# Mutating a nanobody against a DUF3805 domain-containing protein

The starting design was a 122-residue nanobody that sat against its target, a DUF3805 domain-containing protein from Bacillota, with all three CDRs in contact.

Target sequence: MKTYKLPCDWQISIPDNWQGEYDKDDGQCVFYPDNSDLTIRITPFHAERDGVPAPIEVMENAYIRTIPMSAKLRDAHLLNPDGFTVRMYEGTLLEEGKRVYVIYIGYYSAGELLSINVYGTNKTECEQALNIIKTVKMRCFENEKGDRGETI

Starting nanobody: QVQLVESGGGLVQAGASLRLSCAASGSITDSGLQVFGWYRQAPGKQRELVAAIIVRNGGTNYADSVKGRFTISRDRAKNMVYLQMNSLKPEDTAVYYCNFDGLGPKDYYDSWGQGTQVTVSS

Backbone model:
């Protein structure tokens, strides 16, 4: 397992045989295994106005408005990082005639949102990816003396 | 902030088509979690979402009441958002608002136009 530092003081632990990329055009981190179409896309947001963090309702509404209306809300209690509200949805897409499963996960508090999407044509692989998502946590300060993850 | 100006409202007969336009000005980036939306508000009712288009990937959402009749689209080069309304019904009578909402890299948006009236007569 390799630990990656995400933008805005988030981190995640990814299996050693996975690839990690930063898509600067979309502002998101992309992780995927070599032998599957399974993909995890992660985008952090920080929002404030006049030095005051955006209200949690603003962060929640911004997240929810991007979720397809056909997606179903599901229980996310096992993905609850300390100090954050979590929402999780599941749905499907059609891409080039293929059925693609999607799990949408949002962690948010006042001024902070981490958007996580899991895509894949194999539903079991998408569900197993939640074990990777469970390793997500926010770090307020970089630990120069401890475990130092890769910056993506 | 993004500034929004709607146009294209008017009085039409049931079954007609109408296209609303929303001119957006200001900086809009693909690195954010941002959505253009069309909302409507009929007298005595709460404002409701009609259609939304996600800036990053062009994904769309529609209210059930307009699916198959209304289409939201965006012209990125002209910074325009459109709502094509076909097979209009008297129930579609409302003030229609353009909205730009969401998160940028370090700020957030909640911008609304002044609205444009659509009236559908029987």
């Amino acid at each position: 397992m390799k630990t990656y530092k995400l933008p805005c003081d988030w981190q995640i632990s990814i299996p050693d045989n996975w690839q990690g990329e930063y898509d600067k055009d979309d502002g998101q981190c992309v992780f995927y295994p070599d032998n599957s179409d399974l993909t995890i896309r992660i985008t952090p947001f920080h929002a404030e106005r006049d030095g005051v963090p955006a209200p949690i309702e603003v962060m929640e509404n911004a997240y929810i408005r991007t979720i397809p209306m056909s997606a179903k809300l599901r229980d996310a209690h096992l993905l609850n990082p300390d100090g954050f509200t979590v929402r999780m949805y599941e749905g499907t897409l059609l891409e080039e005639g293929k059925r693609v499963y999607v799990i949408y996960i949002g962690y948010y508090s006042a001024g902070e949102l981490l958007s996580i999407n899991v895509y894949g044509t194999n539903k079991t692989e998408c569900e197993q990816a939640l074990n990777i998502i469970k390793t997500v946590k926010m770090r307020c300060f970089e630990n120069e003396k401890g475990d130092r993850g890769e910056t993506i | 902030q993004v500034q929004l100006v709607e146009s294209g409202g008017g009085l039409v007969q049931a079954g007609a088509s109408l296209r609303l336009s929303c001119a957006a000005s200001g900086s809009i980036t693909d690195s954010g979690l941002q959505v253009f939306g069309w909302y409507r508000q009929a007298p005595g009712k709460q404002r409701e979402l009609v259609a939304a288009i996600i800036v990053r990937n062009g994904g769309t959402n529609y209210a059930d009441s307009v699916k198959g009749r209304f289409t939201i689209s965006r012209d990125r080069a002209k910074n325009m958002v459109y709502l094509q309304m076909n097979s209009l019904k008297p129930e579609d009578t409302a003030v229609y608002y353009c909205n730009f909402d969401g998160l940028g890299p370090k700020d957030y948006y909640d911008s609304w136009g002044q609205g444009t009236q659509v009236t559908v007569s029987s």

Numbering is sequential along each chain, with no antibody scheme applied. All structures and effects on binding here were computed, not measured.

In CDR1, L33 lay against target F45, A62 and T66, spanning a strand and a helix. In CDR2, I54 met target T66, R56 met target D26, and the binder's N61 hydrogen-bonded to the backbone of target I67 and M69. In CDR3, D101 formed a salt bridge with target R65, and L103 nestled among target F45, M59, A62 and L113. Binder Y108 covered target A47, R49, A54 and V58, with a backbone hydrogen bond to R49.

Each candidate was made from, and compared with, the best design so far, called the reference.

## 1. G104T

In this model, G104T appeared to leave the nanobody better at binding the target. The CDR3 glycine had only grazed target H46, while threonine also brushed A47 and E48. Nearby, binder D107 gained a backbone-to-backbone hydrogen bond with target E48, binder L103 traded target F45 for A47, and binder Y108 lost A47.

Threonine restricts the backbone more than glycine does, so it may have steadied the loop along the target strand. This candidate became the reference.

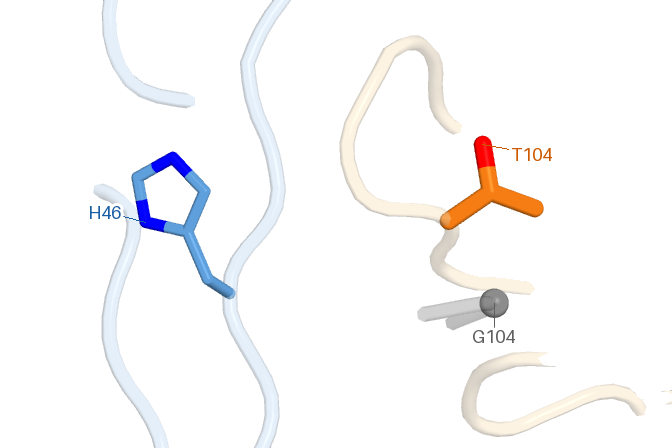
G104T beside target H46, with the old side chain in gray, the new one in orange and target residues in blue. In every panel, a dashed line is a polar contact in that particular model; only those that persist from model to model count as bonds in the text.

## 2. D101K+Y108A+D110I

The D101K+Y108A+D110I variant showed sharply reduced predicted binding, and no reliable pose emerged. Of these CDR3 residues, D101 had paired with target R65, Y108 had covered target E48, R49, A54, P55 and V58, and D110 had lacked a steady partner. Putting lysine beside an arginine and removing a broad ring were both plausible costs, but their shares could not be separated.

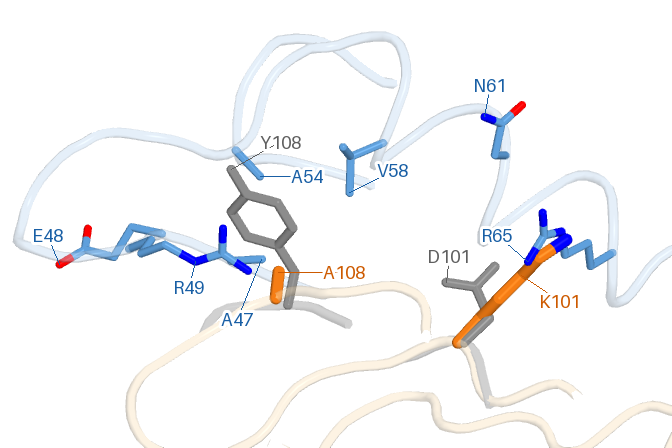
Y108A and D101K laid onto the reference pose, near target R49, A54, V58 and R65.

## 3. R56Y+N61W+T104I

R56Y+N61W+T104I seemed to hurt predicted binding badly. In CDR2, R56 had hydrogen-bonded to the backbone of target K24 and leaned on D26, while binder N61 had bonded to the backbone of target I67. Bulky aromatics may have suited these polar sites poorly, or isoleucine at the lightly touching position 104 may have disturbed CDR3. The variant could not be placed reliably enough to tell.

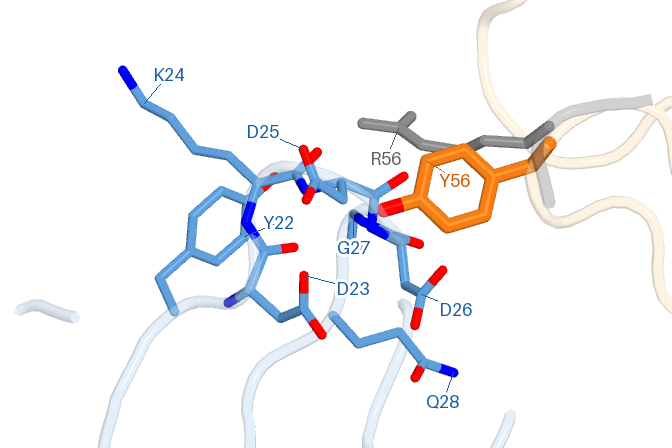
R56Y overlaid on the reference pose, beside target Y22 through Q28.

## 4. G32K

As modelled, G32K left the nanobody worse at binding. The CDR1 glycine had skimmed target F45, whereas lysine lay against target D26. Binder R56 gained a salt bridge to that aspartate and a hydrogen bond to the backbone of target D25, and binder L103 regained target F45. These apparent gains did not explain the decline, and glycine was kept.

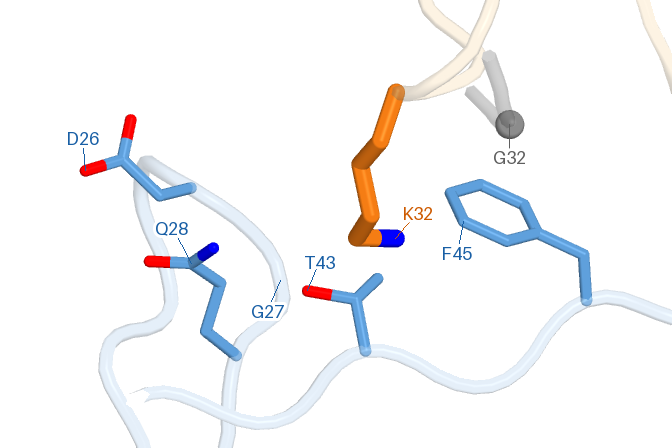
G32K near target D26, G27, Q28, T43 and F45, with the old binder laid onto the new pose.

## 5. K106S

The K106S variant showed essentially unchanged predicted binding. Lysine and serine at this CDR3 position both made only glancing contact with target E48 and R49, suggesting that the positive charge contributed little. The mutation was not carried forward.

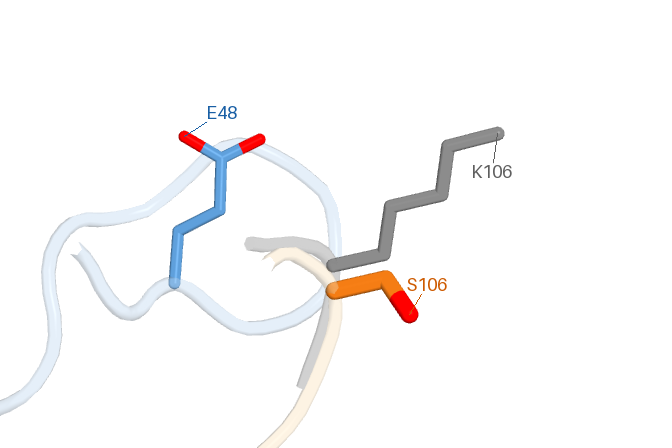
K106S next to target E48.

## 6. D101L

D101L seemed to help predicted binding. Aspartate had formed a salt bridge with target R65. Leucine gave that up but stayed against the arginine and spread onto N61 and A62 of the same target helix.

Burying a charge costs favorable interactions with water, which a salt bridge does not always repay, so wider nonpolar contact was probably the better trade. The reference now carried G104T+D101L.

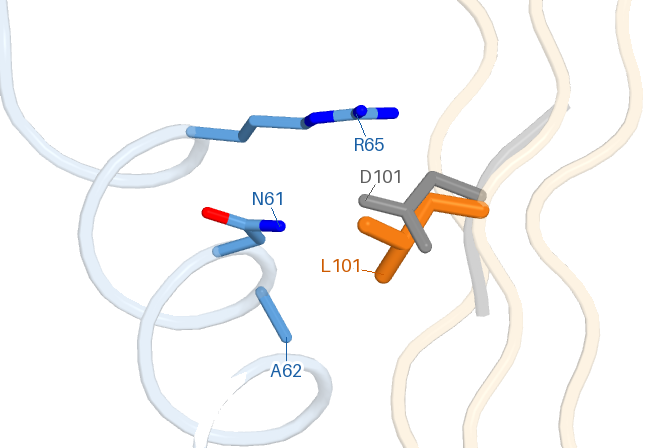
D101L against target N61, A62 and R65.

## 7. L103V+Y108F+D110E

In the prediction, L103V+Y108F+D110E appeared to make the nanobody a better binder. Valine at 103 kept target A62 but let go of A47 and M59. Phenylalanine at 108 retained the tyrosine's contacts, including the backbone hydrogen bond, and added target A47, so the hydroxyl looked dispensable. Binder D110 had by now formed a salt bridge with target R65, which glutamate preserved.

Elsewhere, binder T104 gained a backbone-to-backbone hydrogen bond with target E48, and binder A63 lost target M69. No single mutation could be credited, and all three entered the reference.

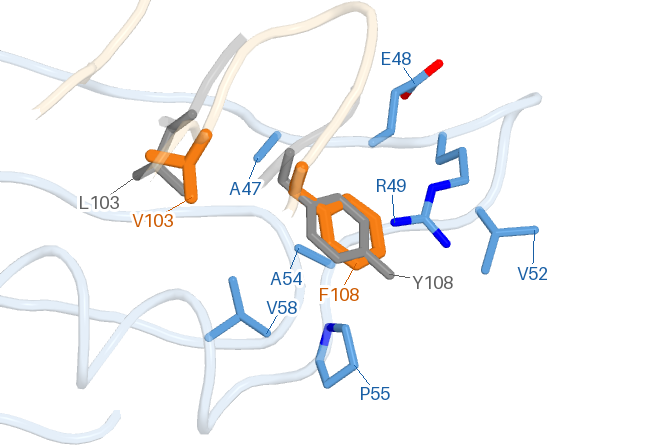
Y108F and L103V with target A47, E48, R49, A54, P55 and V58.

## 8. L33N+L101I+E110Q

The L33N+L101I+E110Q variant showed much weaker computed binding and had no dependable pose. Binder L33 had rested on target F45, A62 and T66, and L101 on target A62 and R65. Asparagine put a polar amide on a largely nonpolar patch, isoleucine reshaped the helix contact, and glutamine removed the charge that paired with target R65. Any of these could have contributed.

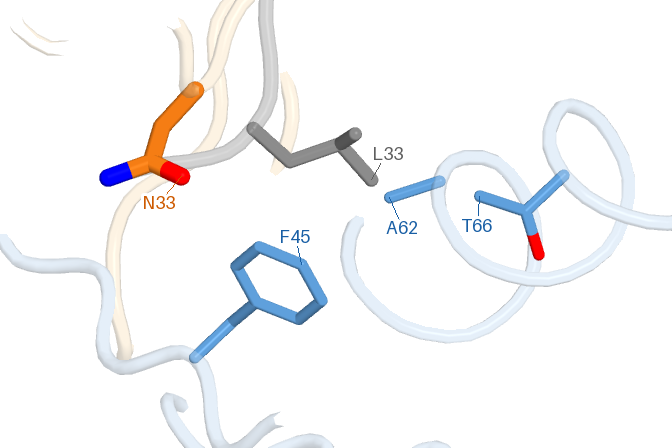
L33N placed on the reference pose, facing target F45, A62 and T66.

## 9. L33N+F108S+Y109I

L33N+F108S+Y109I seemed to do severe harm to modelled binding, leaving the nanobody's placement uncertain. Binder Y109 had only brushed target R49, but L33 had covered the patch around target F45, and F108 had reached from target A47 to V58. Making both hydrophobic anchors polar was the likeliest cause, and the reference stood.

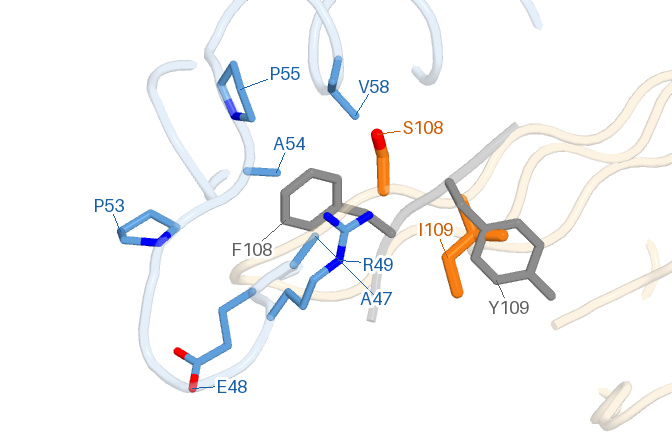
F108S and Y109I laid onto the reference pose, near target A47, R49, P55 and V58.

## 10. D107R

In this model, D107R appeared to leave the nanobody far worse at binding. The CDR3 aspartate had made a backbone hydrogen bond with target E48 and a salt bridge with target R49. The variant gave no trustworthy pose, but reversing the charge presumably turned attraction to R49 into repulsion. As a lone mutation, it tied the loss directly to position 107.

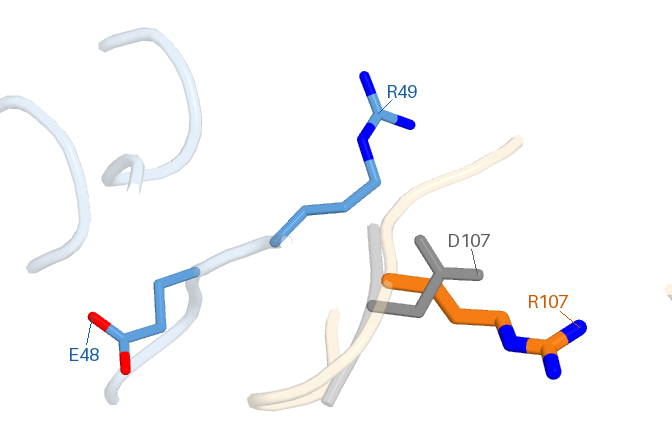
D107R beside target E48 and R49.

## 11. V35L+R56K+F108L

The V35L+R56K+F108L variant showed greatly reduced predicted binding, with no clear docking arrangement. In CDR1, V35 had touched target R65, while binder R56 had engaged target K24 and D26. Leucine at 108 was still hydrophobic but may have been unable to replace a flat ring across target A54, P55 and V58. The other two mutations kept that inference tentative.

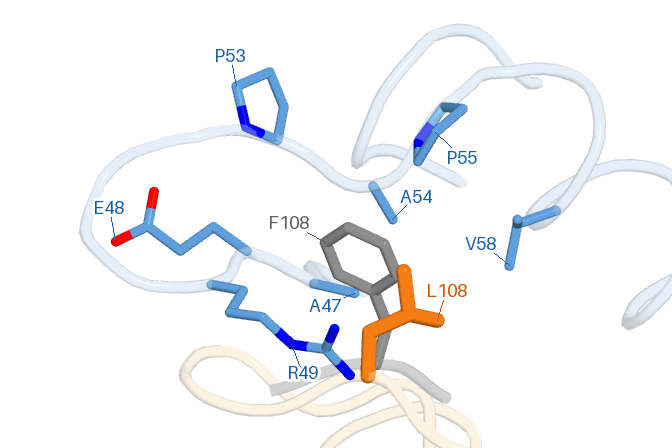
F108L among target A47, R49, A54, P55 and V58.

## 12. R56K+P105A+Y109N

R56K+P105A+Y109N seemed not to matter for predicted binding. Lysine at 56 lost the hydrogen bond to target K24 and only skimmed D25 through G27. Alanine at 105, which has the backbone NH that proline lacks, turned a light touch into a backbone hydrogen bond with target H46. Position 109 still just grazed target R49. Binder V103 also gained target A47, while binder N61 lost target P68.

Gains and losses may have cancelled, and the reference was retained. The result made R56K a less likely cause of the previous candidate's decline.

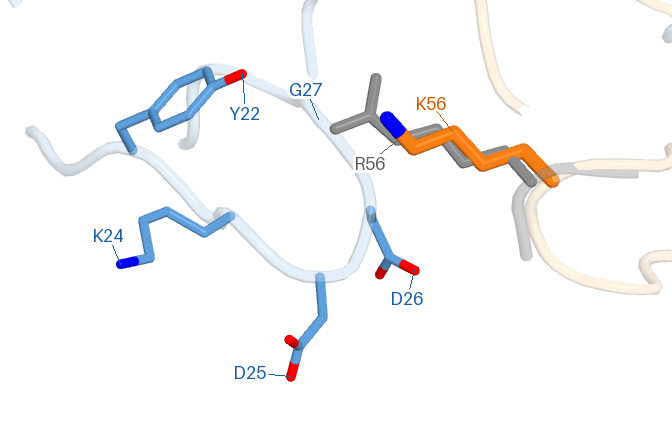
R56K near target Y22, K24, D25, D26 and G27.

## 13. Q34N+V35I+L101I

As computed, Q34N+V35I+L101I left the nanobody better at binding. Neither residue at CDR1 position 34 held a steady contact. Binder I35 stayed on target R65, and I101 reached target N61 as well as A62 and R65. Binder V103 picked up target M59, and F108 added target P53.

The isoleucines may have fitted the helix more snugly, although no mutation was isolated. All three joined the reference. Since L101I was tolerated here, L33N and E110Q became the stronger suspects in candidate 8.

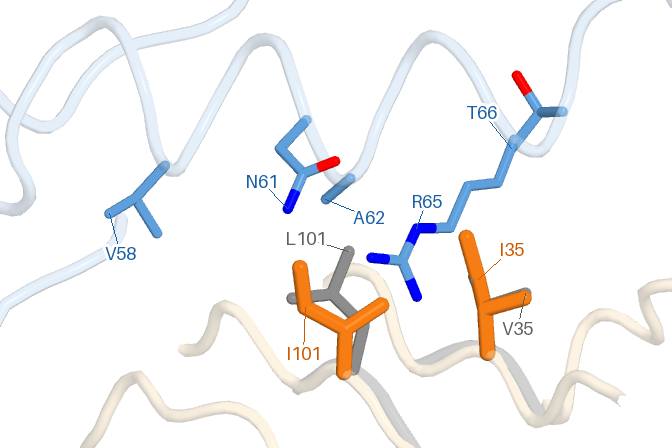
L101I and V35I against target V58, N61, A62, R65 and T66.

## 14. I101V+V103I+T104K

The I101V+V103I+T104K variant showed reduced binding in the model. The shorter valine at 101 kept target R65 but lost N61 and A62, and lysine at 104 no longer made the backbone hydrogen bond with target E48. Binder F108 also slipped off target P53. Isoleucine at 103 added target A47, apparently too little to compensate, so the candidate was dropped.

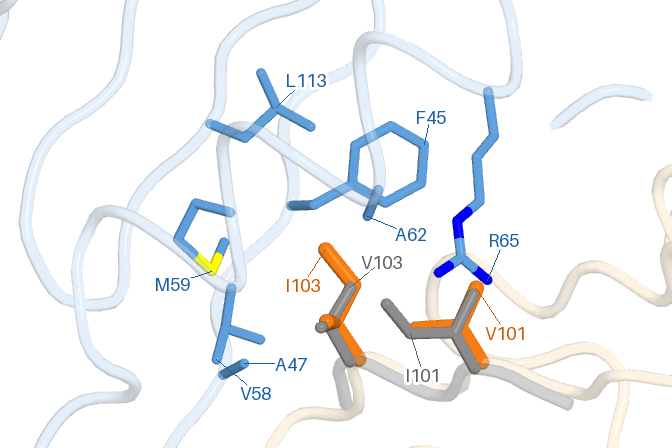
V103I and I101V with target F45, A47, M59, A62 and R65.

## 15. L33E+I35P+P105Y

L33E+I35P+P105Y seemed to weaken predicted binding drastically, and no convincing pose was found. Glutamate put a charge where binder L33 had met target F45, A62 and T66. Proline may have distorted the backbone where I35 had met target R65, and tyrosine added bulk where P105 had skimmed target H46 through E48. Their separate effects remained unknown.

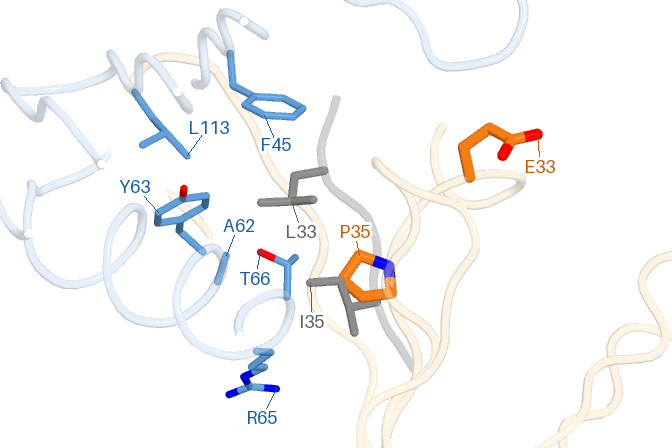
L33E and I35P overlaid on the reference pose, near target F45, A62, R65 and T66.

## The final design and what the target wanted

The best design was candidate 13, carrying Q34N+V35I+D101I+L103V+G104T+Y108F+D110E. It was predicted to bind far better than the start, with a confidently modelled interface.

Final nanobody: QVQLVESGGGLVQAGASLRLSCAASGSITDSGLNIFGWYRQAPGKQRELVAAIIVRNGGTNYADSVKGRFTISRDRAKNMVYLQMNSLKPEDTAVYYCNFIGVTPKDFYESWGQGTQVTVSS

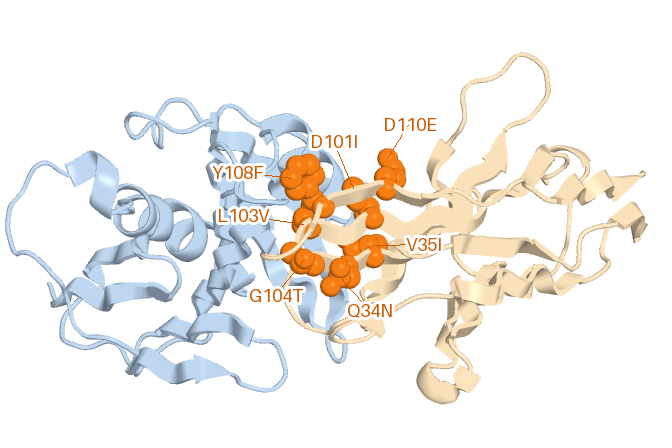
The final complex, with the target in pale blue, the binder in pale orange and side chains that differ from the start as orange spheres.

The predictions favored aliphatic side chains along the target helix: binder L33 on F45, A62 and T66, I35 on R65, V103 on M59 and A62, and leucine or isoleucine in place of aspartate at 101. Target R65 still had polar partners, in a salt bridge from binder E110 and hydrogen bonds from N99 and framework Y39.

Along target E48 and R49, they favored backbone pairing through binder T104 and D107, a negative charge at 107, and an aromatic ring at 108 extending over target P53 to P55 and V58. Binder position 106 tolerated serine.

The clearest things to avoid were arginine at 107 and, less severely, lysine at 32. Combined mutations also argued, less directly, against polar residues at 33, losing the ring at 108, and bulky aromatics at binder positions 56 and 61.